This notebook follows a nanobody (VHH) of 125 residues against a LytR/AlgR family response regulator transcription factor from unclassified Algoriphagus; the sequence used may be only one domain of the protein. Regulators of this family typically control transcription by binding DNA.

Target sequence: MDNKKANTSAIHNNLFIRENGCLIKIKIDEIEFINTEDVNLKIYLKSKQYTLRNPVKDLMRKLPENQFKKVHKFYIVNLKNIETIKRTEIKINRVIIPLSRHYYNEISTSIKKQTISRNQIQ

Starting binder sequence: QVQLVESGGGSVQAGGSLRLSCAASGKTDSIQAYGWFRQAPGKEREGVAALLVDSGKTYYADSVKGRFTVSLDNAKNTVYLQMNSLKPEDTALYYCAAAKLAYEDVLLPENYDYWGQGTQVTVSA

Predicted starting complex, target first:
């Protein structure tokens, strides 16, 4: 087992899923968002999508902590691929993903250290 | 898995009004956007109006802005297009469409997954 500290990003950047009898490698950083509405999960990349027949928990267990966040009852986004965040929506690769109020507060907190604040004094 | 049935088309004189309805059935809770499109003879299908389900935001083609209003009754899964101050140029076959993903180019037909059969609107001078 590799040392988690020394090589974590290289080990965790690949996900293997089974589709049509084949194992397909997916680069985790290229995942844009995941739709969880159906019994089959849909994993969206820039120009292709994959279907996964596993529970959401199984998928999330394989993904890096703090990189993927739930933003709606049916959507999980990759924080690395967010283009904009608005009160009610997130944009990724020209897709408008709905953002629930509860999750807006959570995602705003989780990115606060990476947010450039406006000067509060004139 | 989503069926769309339009109604409310017909003939009207210029300056008149019509209200189109689109009843959605099936797995409608998966729909993120509804759109109205139209196609006149010899022309490409074009976007008229669209609505994002979760936010309620609406979008209109410049040619209909201020005259047409799109709305959604979530309880009935019915999308409406109120068309006022109709012009002969509005004559077309009108389609209801629905999308599982809301793309930012919400008036592009290629971004929609499900389509109705269309309802004819004819506006005479």
């Amino acid at each position: 087992m590799d040392n988690k500290k020394a090589n974590t990003s290289a080990i965790h950047n690949n996900l293997f899923i089974r589709e049509n009898g084949c194992l397909i490698k997916i680069k985790i950083d290229e995942i844009e968002f995941i739709n969880t509405e159906d019994v089959n999960l849909k994993i969206y990349l820039k120009s292709k999508q994959y279907t996964l027949r596993n529970p959401v928990k199984d998928l999330m267990r394989k993904l890096p902590e703090n990189q993927f966040k739930k933003v709606h009852k049916f959507y999980i986004v990759n924080l690395k691929n967010i283009e904009t965040i608005k009160r009610t929506e997130i944009k990724i690769n020209r897709v408008i993903i709905p953002l629930s109020r509860h999750y807006y507060n959570e995602i705003s907190t989780s990115i606060k250290k990476q947010t450039i604040s406006r000067n509060q004094i004139q | 898995q989503v069926q769309l049935v339009e109604s409310g088309g017909g003939s009207v004189q210029a300056g008149g009004s019509l209200r189109l309805s689109c009843a959605a059935s099936g797995k409608t809770d998966s729909i993120q956007a509804y759109g109205w499109f139209r196609q006149a003879p010899g022309k490409e299908r074009e976007g008229v109006a669209a609505l994002l389900v979760d936010s309620g935001k609406t979008y209109y083609a410049d040619s209909v802005k201020g005259r047409f209003t799109v709305s959604l009754d979530n309880a009935k899964n019915t999308v409406y297009l109120q068309m006022n101050s109709l012009k002969p140029e509005d004559t077309a076959l009108y389609y209801c469409a629905a999308a599982k993903l809301a793309y930012e180019d919400v008036l592009l037909p290629e971004n929609y997954d499900y389509w109705g059969q269309g309802t004819q609107v004819t506006v005479s001078a």

Every structure and every binding effect below was computed from models, not measured, and should be read as a prediction. Residues are numbered sequentially along each chain, not by an antibody scheme.

The target site was mostly β-strand with connecting loops. It offered an acidic patch (E37, D38), a greasy and aromatic area (F33, Y44, F74, Y75, V95, I96, P98) and several basic residues (K42, K86, K91, R94, R101). In the starting model, the binder's CDR3 did much of the work: L101 sat against F33, Y44, Y75 and V95, while E104 paired with K91 and D105 with R94. In CDR2, L52 lay on I96, D54 hydrogen-bonded to H72, and K57 paired with E89. In CDR1, the backbone of S30 hydrogen-bonded to E37, and D29 sat near that same acid with like charge.

Each design was built on the best one so far, called the parent.

## Design 1: S30R

Within the binder, the S30R change in CDR1 was predicted to increase its affinity for the target, and R30 was carried forward. S30 had offered only its backbone hydrogen bond to E37. The R30 side chain formed a salt bridge with the target's D38, hydrogen-bonded to the backbone of T36, and lay against E37 and F74. Elsewhere, binder K100 gained a salt bridge with E37 and a backbone hydrogen bond to Y75, Q32 came to rest on Y75, and D29 no longer crowded E37. The likely reason is charge: a long basic side chain suits an acidic patch.

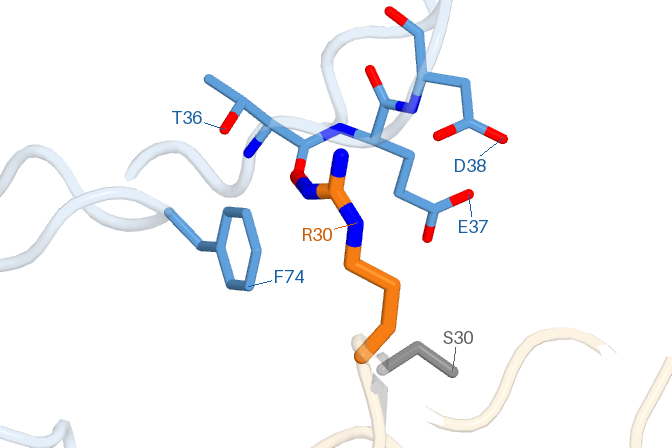
Close-up of S30R, with the old side chain in gray, the new one in orange and target residues T36, E37, D38 and F74 in blue. Only one of the repeated predictions is pictured each time, with dashes for its possible hydrogen bonds; the text counts only contacts that most of the models share.

## Design 2: S55G

With S55G made in CDR2, recognition of the target was predicted to deteriorate, so the parent kept S55. The serine had made only slight contact with the target's T88, and G55 made no lasting contact at all. Glycine has no side chain to offer, which may account for part of the loss, but so small a change in contacts does not fully explain it.

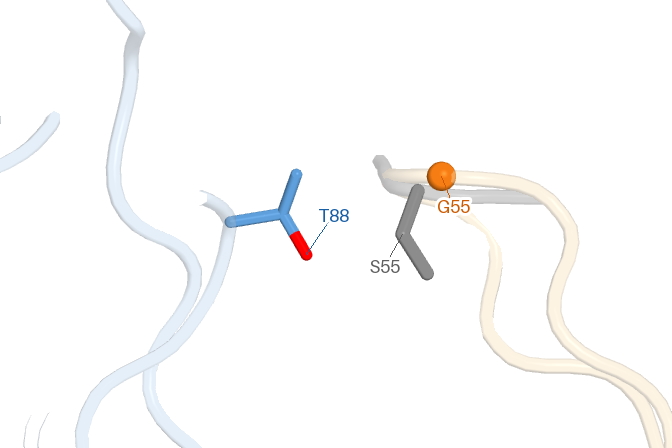
Close-up of S55G beside target residue T88.

## Design 3: D29Q, R30Y, S55Y, Y103L

Two substitutions fell in CDR1 (D29Q, R30Y), one in CDR2 (S55Y) and one in CDR3 (Y103L). Binding of this binder to the target, given all four, was predicted to rise, and the set became the new parent. Y30 gave up arginine's salt bridge with D38 but packed on E37, D38 and F74, and its side chain hydrogen-bonded to D38, including that residue's backbone. Y55 packed on T88 and hydrogen-bonded to the backbone of L99, where serine had done little. L103 covered both R94 and V95, whereas Y103 had rested on V95 alone. Q29 touched F74 as lightly as D29 had. The larger side chain at 55 probably helped fill space there, but the four changes came together and their shares cannot be separated.

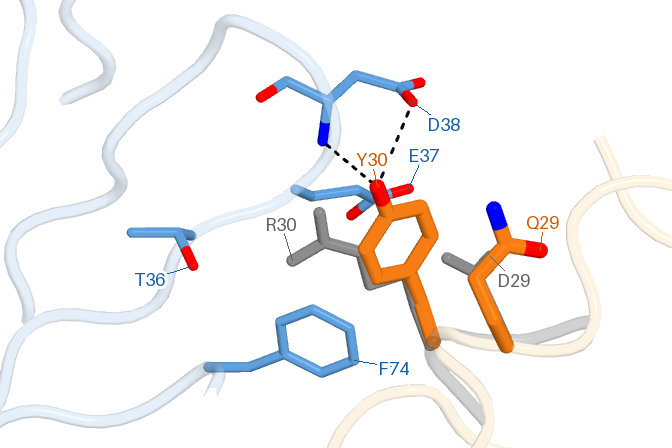
Close-up of R30Y and D29Q near target residues T36, E37, D38 and F74.

## Design 4: Y30H, Y55A, L101F, L103I

Consider Y30H, Y55A, L101F and L103I together. Relative to the parent, the binder's predicted affinity was greatly lowered, and none of the four was kept. H30 still hydrogen-bonded to E37 and D38 but no longer packed on F74. A55 only grazed T88 and lost the bond to L99's backbone. F101 kept leucine's neighbors F33, Y44 and Y75 and added V95, while I103 held R94 but let go of V95. Q32 also left Y75, and E104 no longer packed on R94. Alanine's small size plausibly left the area around T88 underfilled, though no single change can be blamed.

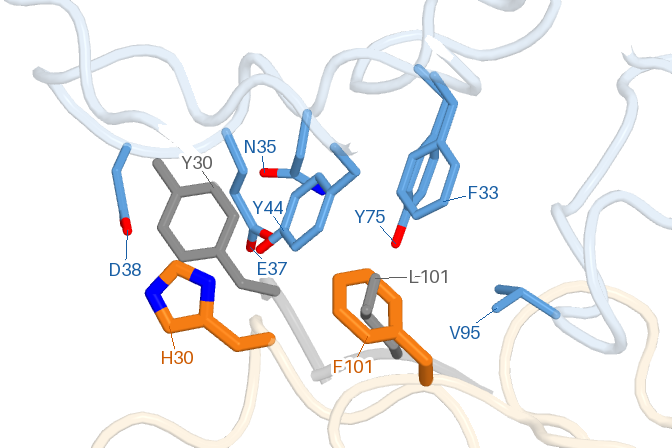
Close-up of L101F and Y30H with target residues F33, N35, E37, D38, Y44, Y75 and V95.

## Design 5: Y30D

When Y30D was applied in CDR1, contact with the target was expected to weaken severely, and the parent stood. Y30 had packed on E37, D38 and F74 and hydrogen-bonded to D38. For D30, the modeling gave no trustworthy placement, so its new contacts are unknown. Charge offers a likely reason: an aspartate here would face two target acids.

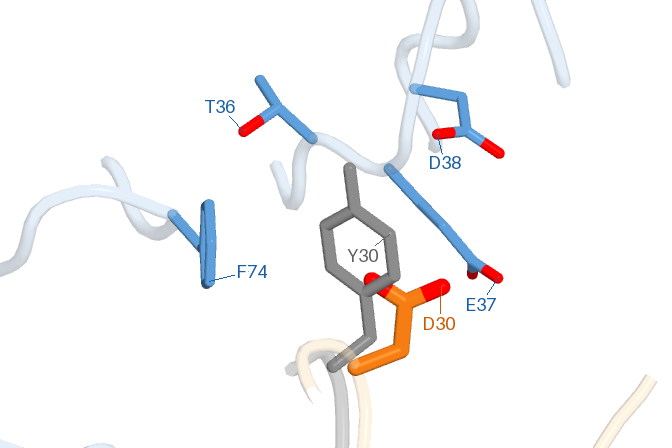
Close-up of Y30D, laid onto the parent's pose, with target residues T36, E37, D38 and F74.

## Design 6: Y30H, L52F, K100D, L103I

Y30H, L52F, K100D and L103I yielded a binder that, compared to the parent, was predicted to grip the target far less firmly; the parent was retained. H30 was left packing on E37 alone. In CDR3, K100 had paired with E37 and hydrogen-bonded through its backbone to Y75, although it also sat near the like-charged K42; D100 merely brushed Y75. F52 still lay on I96, as leucine had. I103 kept V95 but lost R94, and L101 gained V95. The reversed charge at 100 probably hurt, since aspartate cannot form a salt bridge with E37, but its effect was not isolated.

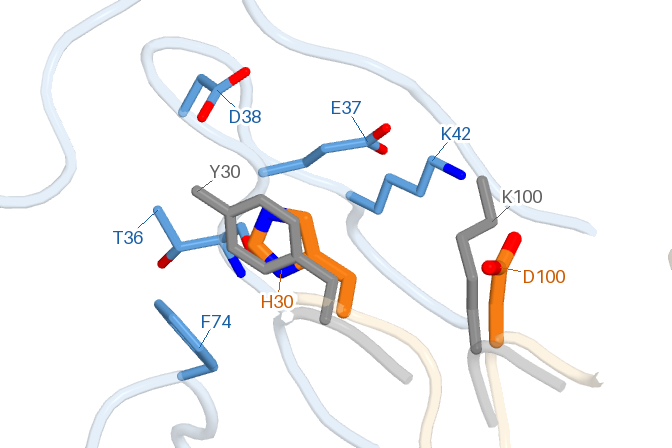
Close-up of Y30H and K100D with target residues T36, E37, D38, K42 and F74.

## Design 7: Q29I, Y30Q, Y55F, K100R

Within the binder, the combined Q29I, Y30Q, Y55F and K100R change was predicted to decrease its affinity for the target greatly, and it was dropped. The whole binding pose shifted. I29 now packed on E37, and Q30 kept only a hydrogen bond to D38. F55 moved onto I96 and P98, leaving T88 and the backbone of L99. R100 held no lasting contact, despite keeping lysine's positive charge. Q32 exchanged its packing on Y75 for a hydrogen bond to E37, and K57 gained a salt bridge with E89, but K27 lost its salt bridge with D38 and D54 its bond to H72. Phenylalanine lacks tyrosine's hydroxyl, which would explain the lost hydrogen bond at 55, though not the whole decline.

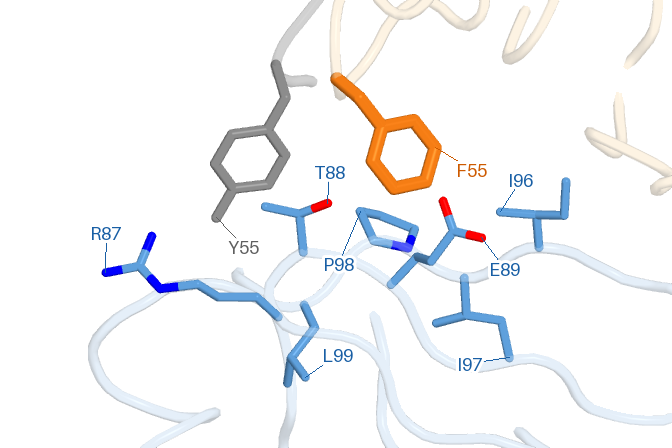
Close-up of Y55F with target residues R87, T88, E89, I96, I97, P98 and L99.

## Design 8: Y30A

With Y30A made in CDR1, recognition of the target was predicted to deteriorate greatly, so Y30 stayed. The tyrosine's packing on E37, D38 and F74 and its hydrogen bonds to D38 all vanished; A30 only skimmed E37. K100's salt bridge with E37 went as well. Alanine is probably too small to span this patch and has no polar group to bond with D38.

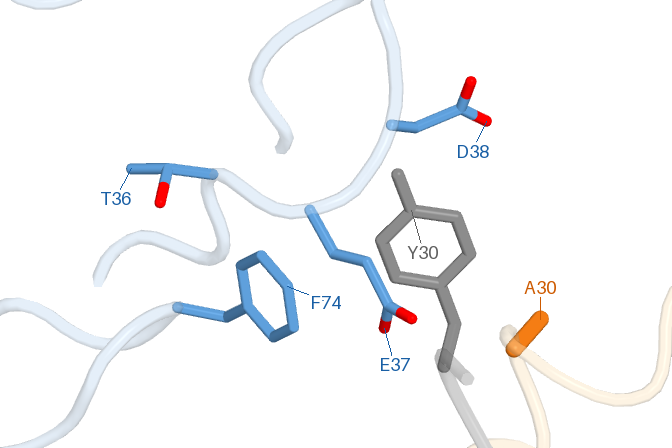
Close-up of Y30A with target residues T36, E37, D38 and F74.

## Design 9: Y30R

Binding of this binder to the target, given Y30R, was predicted to drop sharply, and the parent was unchanged. R30 packed on E37 and formed a salt bridge with D38, but the contact with F74 was gone, and Q32 no longer lay on Y75. Arginine had been favored over serine here in an earlier background, yet it did not match tyrosine. The inference is that opposite charge alone was not enough, and that tyrosine's aromatic ring mattered too.

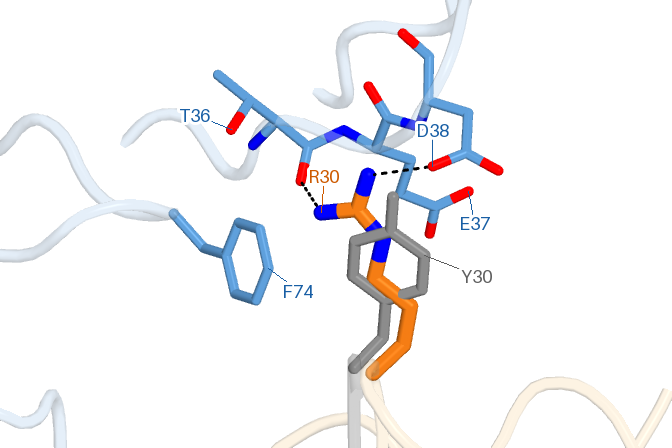
Close-up of Y30R with target residues T36, E37, D38 and F74.

## Design 10: Y30E, L52V, Y55H, L103M

Consider Y30E, L52V, Y55H and L103M together. Relative to the parent, the binder's predicted affinity was greatly lowered, and the set was not kept. None of the four new side chains could be placed reliably. At stake were Y30's contacts with E37, D38 and F74, L52's with I96, Y55's with T88 and L99, and L103's with R94 and V95. Glutamate beside E37 and D38 would bring like charges together, a plausible contributor, but the model cannot say which change mattered most.

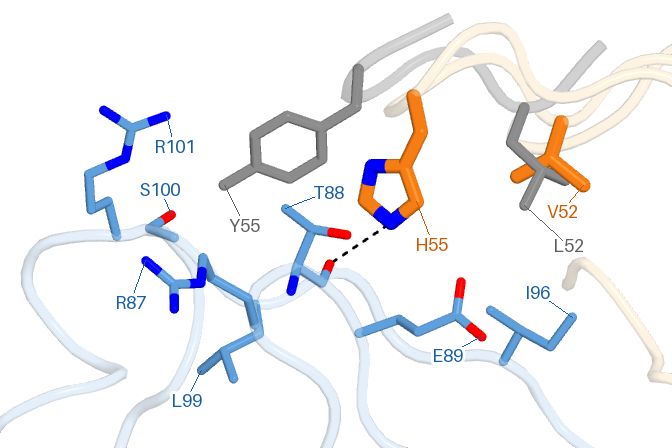
Close-up of Y55H and L52V with target residues R87, T88, E89, I96, L99, S100 and R101.

## Design 11: E104D

When E104D was applied in CDR3, contact with the target was expected to persist about unchanged; without a clear gain, the parent kept E104. The glutamate had formed a salt bridge with K91, packed on R94 and shared a backbone-to-backbone hydrogen bond with it. D104 kept all of these, added a salt bridge with R94, and also packed on K91 and I96. Both residues carry a negative charge, which probably explains why the swap was tolerated between two target bases. The extra contacts brought no clear predicted benefit.

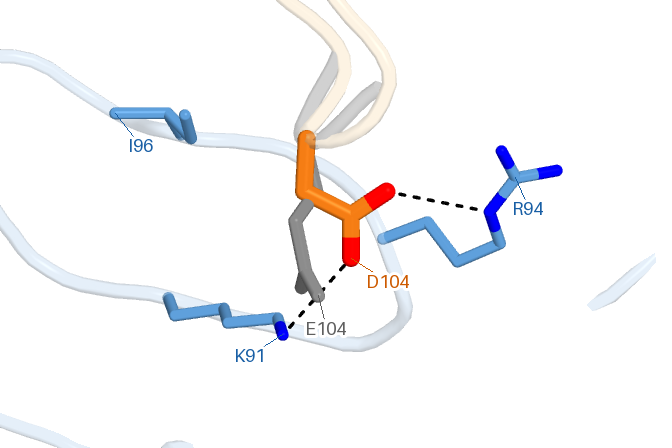
Close-up of E104D with target residues K91, R94 and I96.

## Design 12: K27T, Y55H, L101M, A102K

K27T, Y55H, L101M and A102K yielded a binder that, compared to the parent, was predicted to grip the target far less firmly, and the parent remained. The new side chains had no dependable positions in the model. In the parent, K27 had paired with D38, Y55 had held T88 and L99, L101 had packed on F33, Y44 and Y75, and A102 had shared a backbone-to-backbone hydrogen bond with I96. Threonine carries no charge to pair with D38, one likely cost among several that cannot be separated.

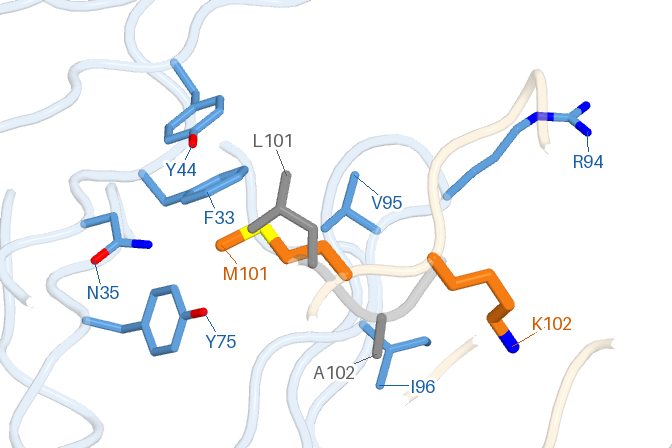
Close-up of L101M and A102K with target residues F33, N35, Y44, Y75, R94, V95 and I96.

## Design 13: Q32D, Y55G, L101G, E104D

Within the binder, the combined Q32D, Y55G, L101G and E104D change was predicted to decrease its affinity for the target greatly, and it was set aside. No firm placement emerged for any of the four. The parent's Q32 had lain on Y75, Y55 on T88, and L101 on F33, Y44 and Y75. Glycine at 55 and 101 removed two side chains that had packed on the target, a probable cause. E104D had been nearly neutral alone, so it is a less likely culprit.

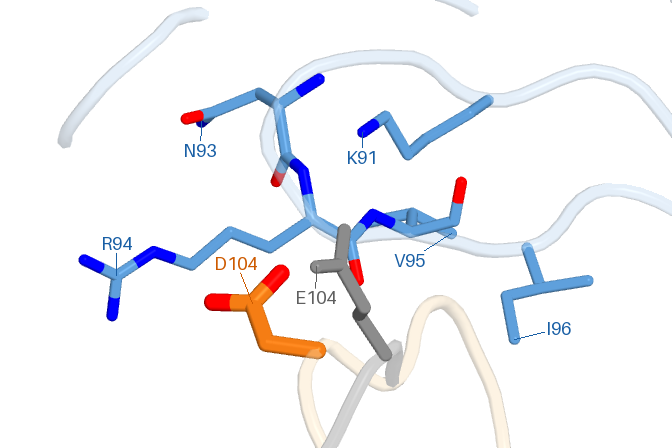
Close-up of E104D, laid onto the parent's pose, with target residues K91, N93, R94, V95 and I96.

## Design 14: Y30R, L52M, Y59H, A102M

With Y30R, L52M, Y59H and A102M made, recognition of the target was predicted to deteriorate greatly, and the parent held. R30 packed on D38 and formed a salt bridge with it, but now sat near the like-charged K42. M52 left I96 and only touched E89. Y59 had grazed I96; H59 made no lasting contact. M102 kept the backbone bond to I96 and packed on it, and Y55 gained P98. Against that, K27 and K100 lost their salt bridges with D38 and E37, and L101 left Y75. Y30R had been harmful alone, so it probably contributed; the other shares are unresolved.

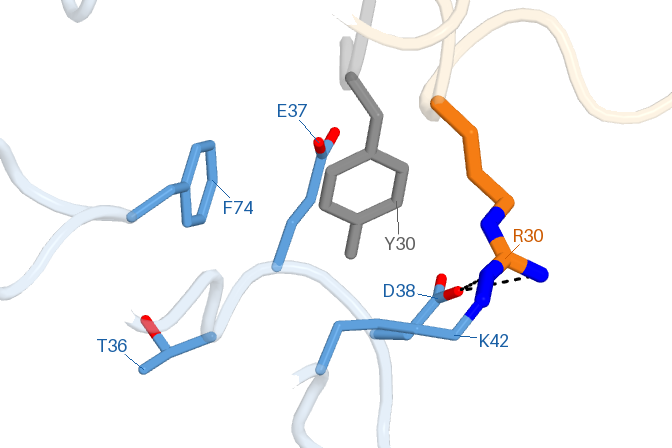
Close-up of Y30R with target residues T36, E37, D38, K42 and F74.

## Design 15: K27L, Q32S, L101W, E104D

Binding of this binder to the target, given K27L, Q32S, L101W and E104D, was predicted to drop sharply, and the parent was kept. The altered residues could not be positioned with confidence. The substitutions put at risk K27's salt bridge with D38, Q32's contact with Y75 and L101's packing on F33, Y44 and Y75. Leucine cannot replace lysine's charge opposite D38, which may be part of the reason.

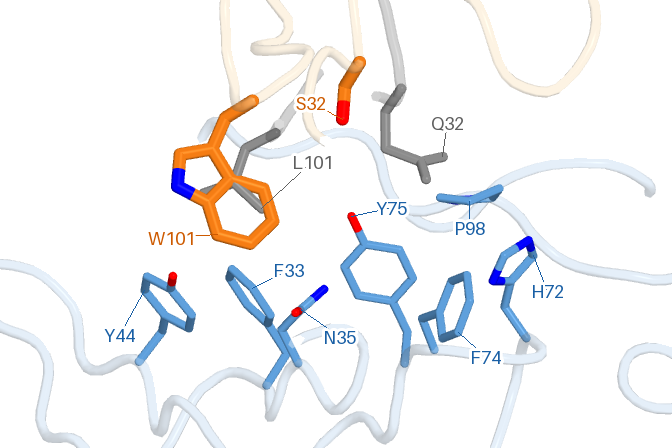
Close-up of L101W and Q32S with target residues F33, N35, Y44, H72, F74, Y75 and P98.

## Design 16: L101F

Consider L101F, a single substitution in CDR3. Relative to the parent, the binder's predicted affinity was lowered, though less drastically than in many other designs, and L101 stayed. F101 kept F33, Y44 and Y75 and added N35 and V95, yet L52 lost its contact with I96. Phenylalanine's greater bulk may have disturbed the neighboring fit; more contact at one position did not make a better binder.

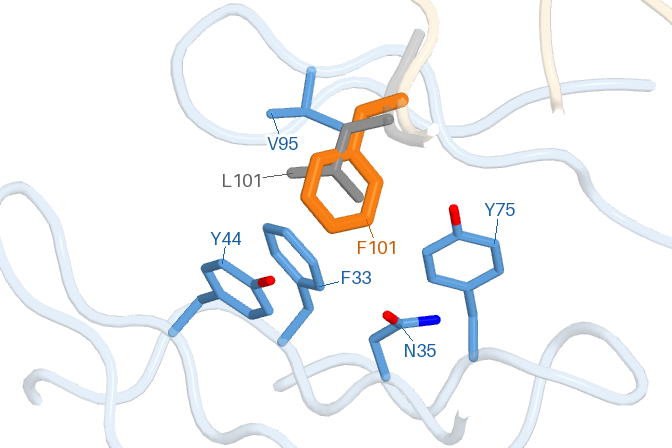
Close-up of L101F with target residues F33, N35, Y44, Y75 and V95.

## The best design

The overall best was Design 3, which combined S30Y (reached through R30) with D29Q, S55Y and Y103L. It was predicted to bind far better than the starting binder, with moderate confidence in its interface.

Final binder sequence: QVQLVESGGGSVQAGGSLRLSCAASGKTQYIQAYGWFRQAPGKEREGVAALLVDYGKTYYADSVKGRFTVSLDNAKNTVYLQMNSLKPEDTALYYCAAAKLALEDVLLPENYDYWGQGTQVTVSA

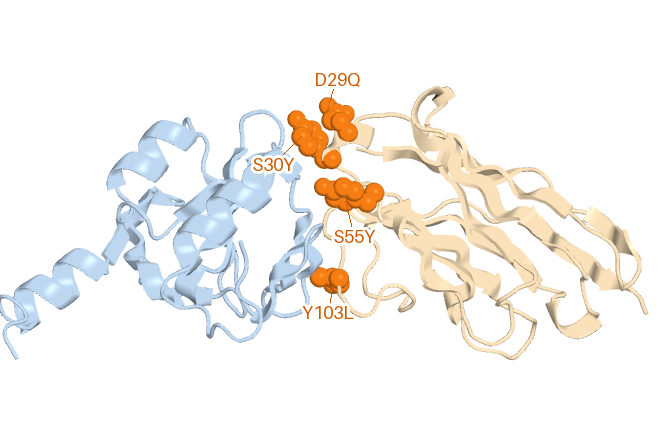
The whole final complex, with the target in pale blue, the binder in pale orange and the side chains that differ from the start shown as orange spheres.

## What this target wants from a binder

The predictions favor tyrosine at binder position 30, where it meets E37, D38 and F74 with both an aromatic ring and a hydroxyl. Alanine, aspartate and arginine each proved far worse there on their own. Arginine did improve on serine earlier, so positive charge helps at this patch but does not replace tyrosine.

At 101, the site facing F33, Y44 and Y75 favors leucine. Phenylalanine alone was worse, while glycine, methionine and tryptophan appeared only in failed combinations. At 104, an acid suits K91 and R94, and glutamate and aspartate were about equal.

At 55, glycine was worse than serine, and tyrosine, which reaches T88 and L99, belonged to the best set, although its own benefit was never isolated. Lysines at 27 and 100, opposite D38 and E37, leucines at 52 and 103, and Q32 on Y75 all look worth keeping, but their replacements were tested only in groups.

What to avoid is acid at position 30 and, more tentatively, loss of the lysines that face the acidic patch. Added contacts should not be trusted by themselves: E104D and L101F both gained some, and neither was predicted to improve binding.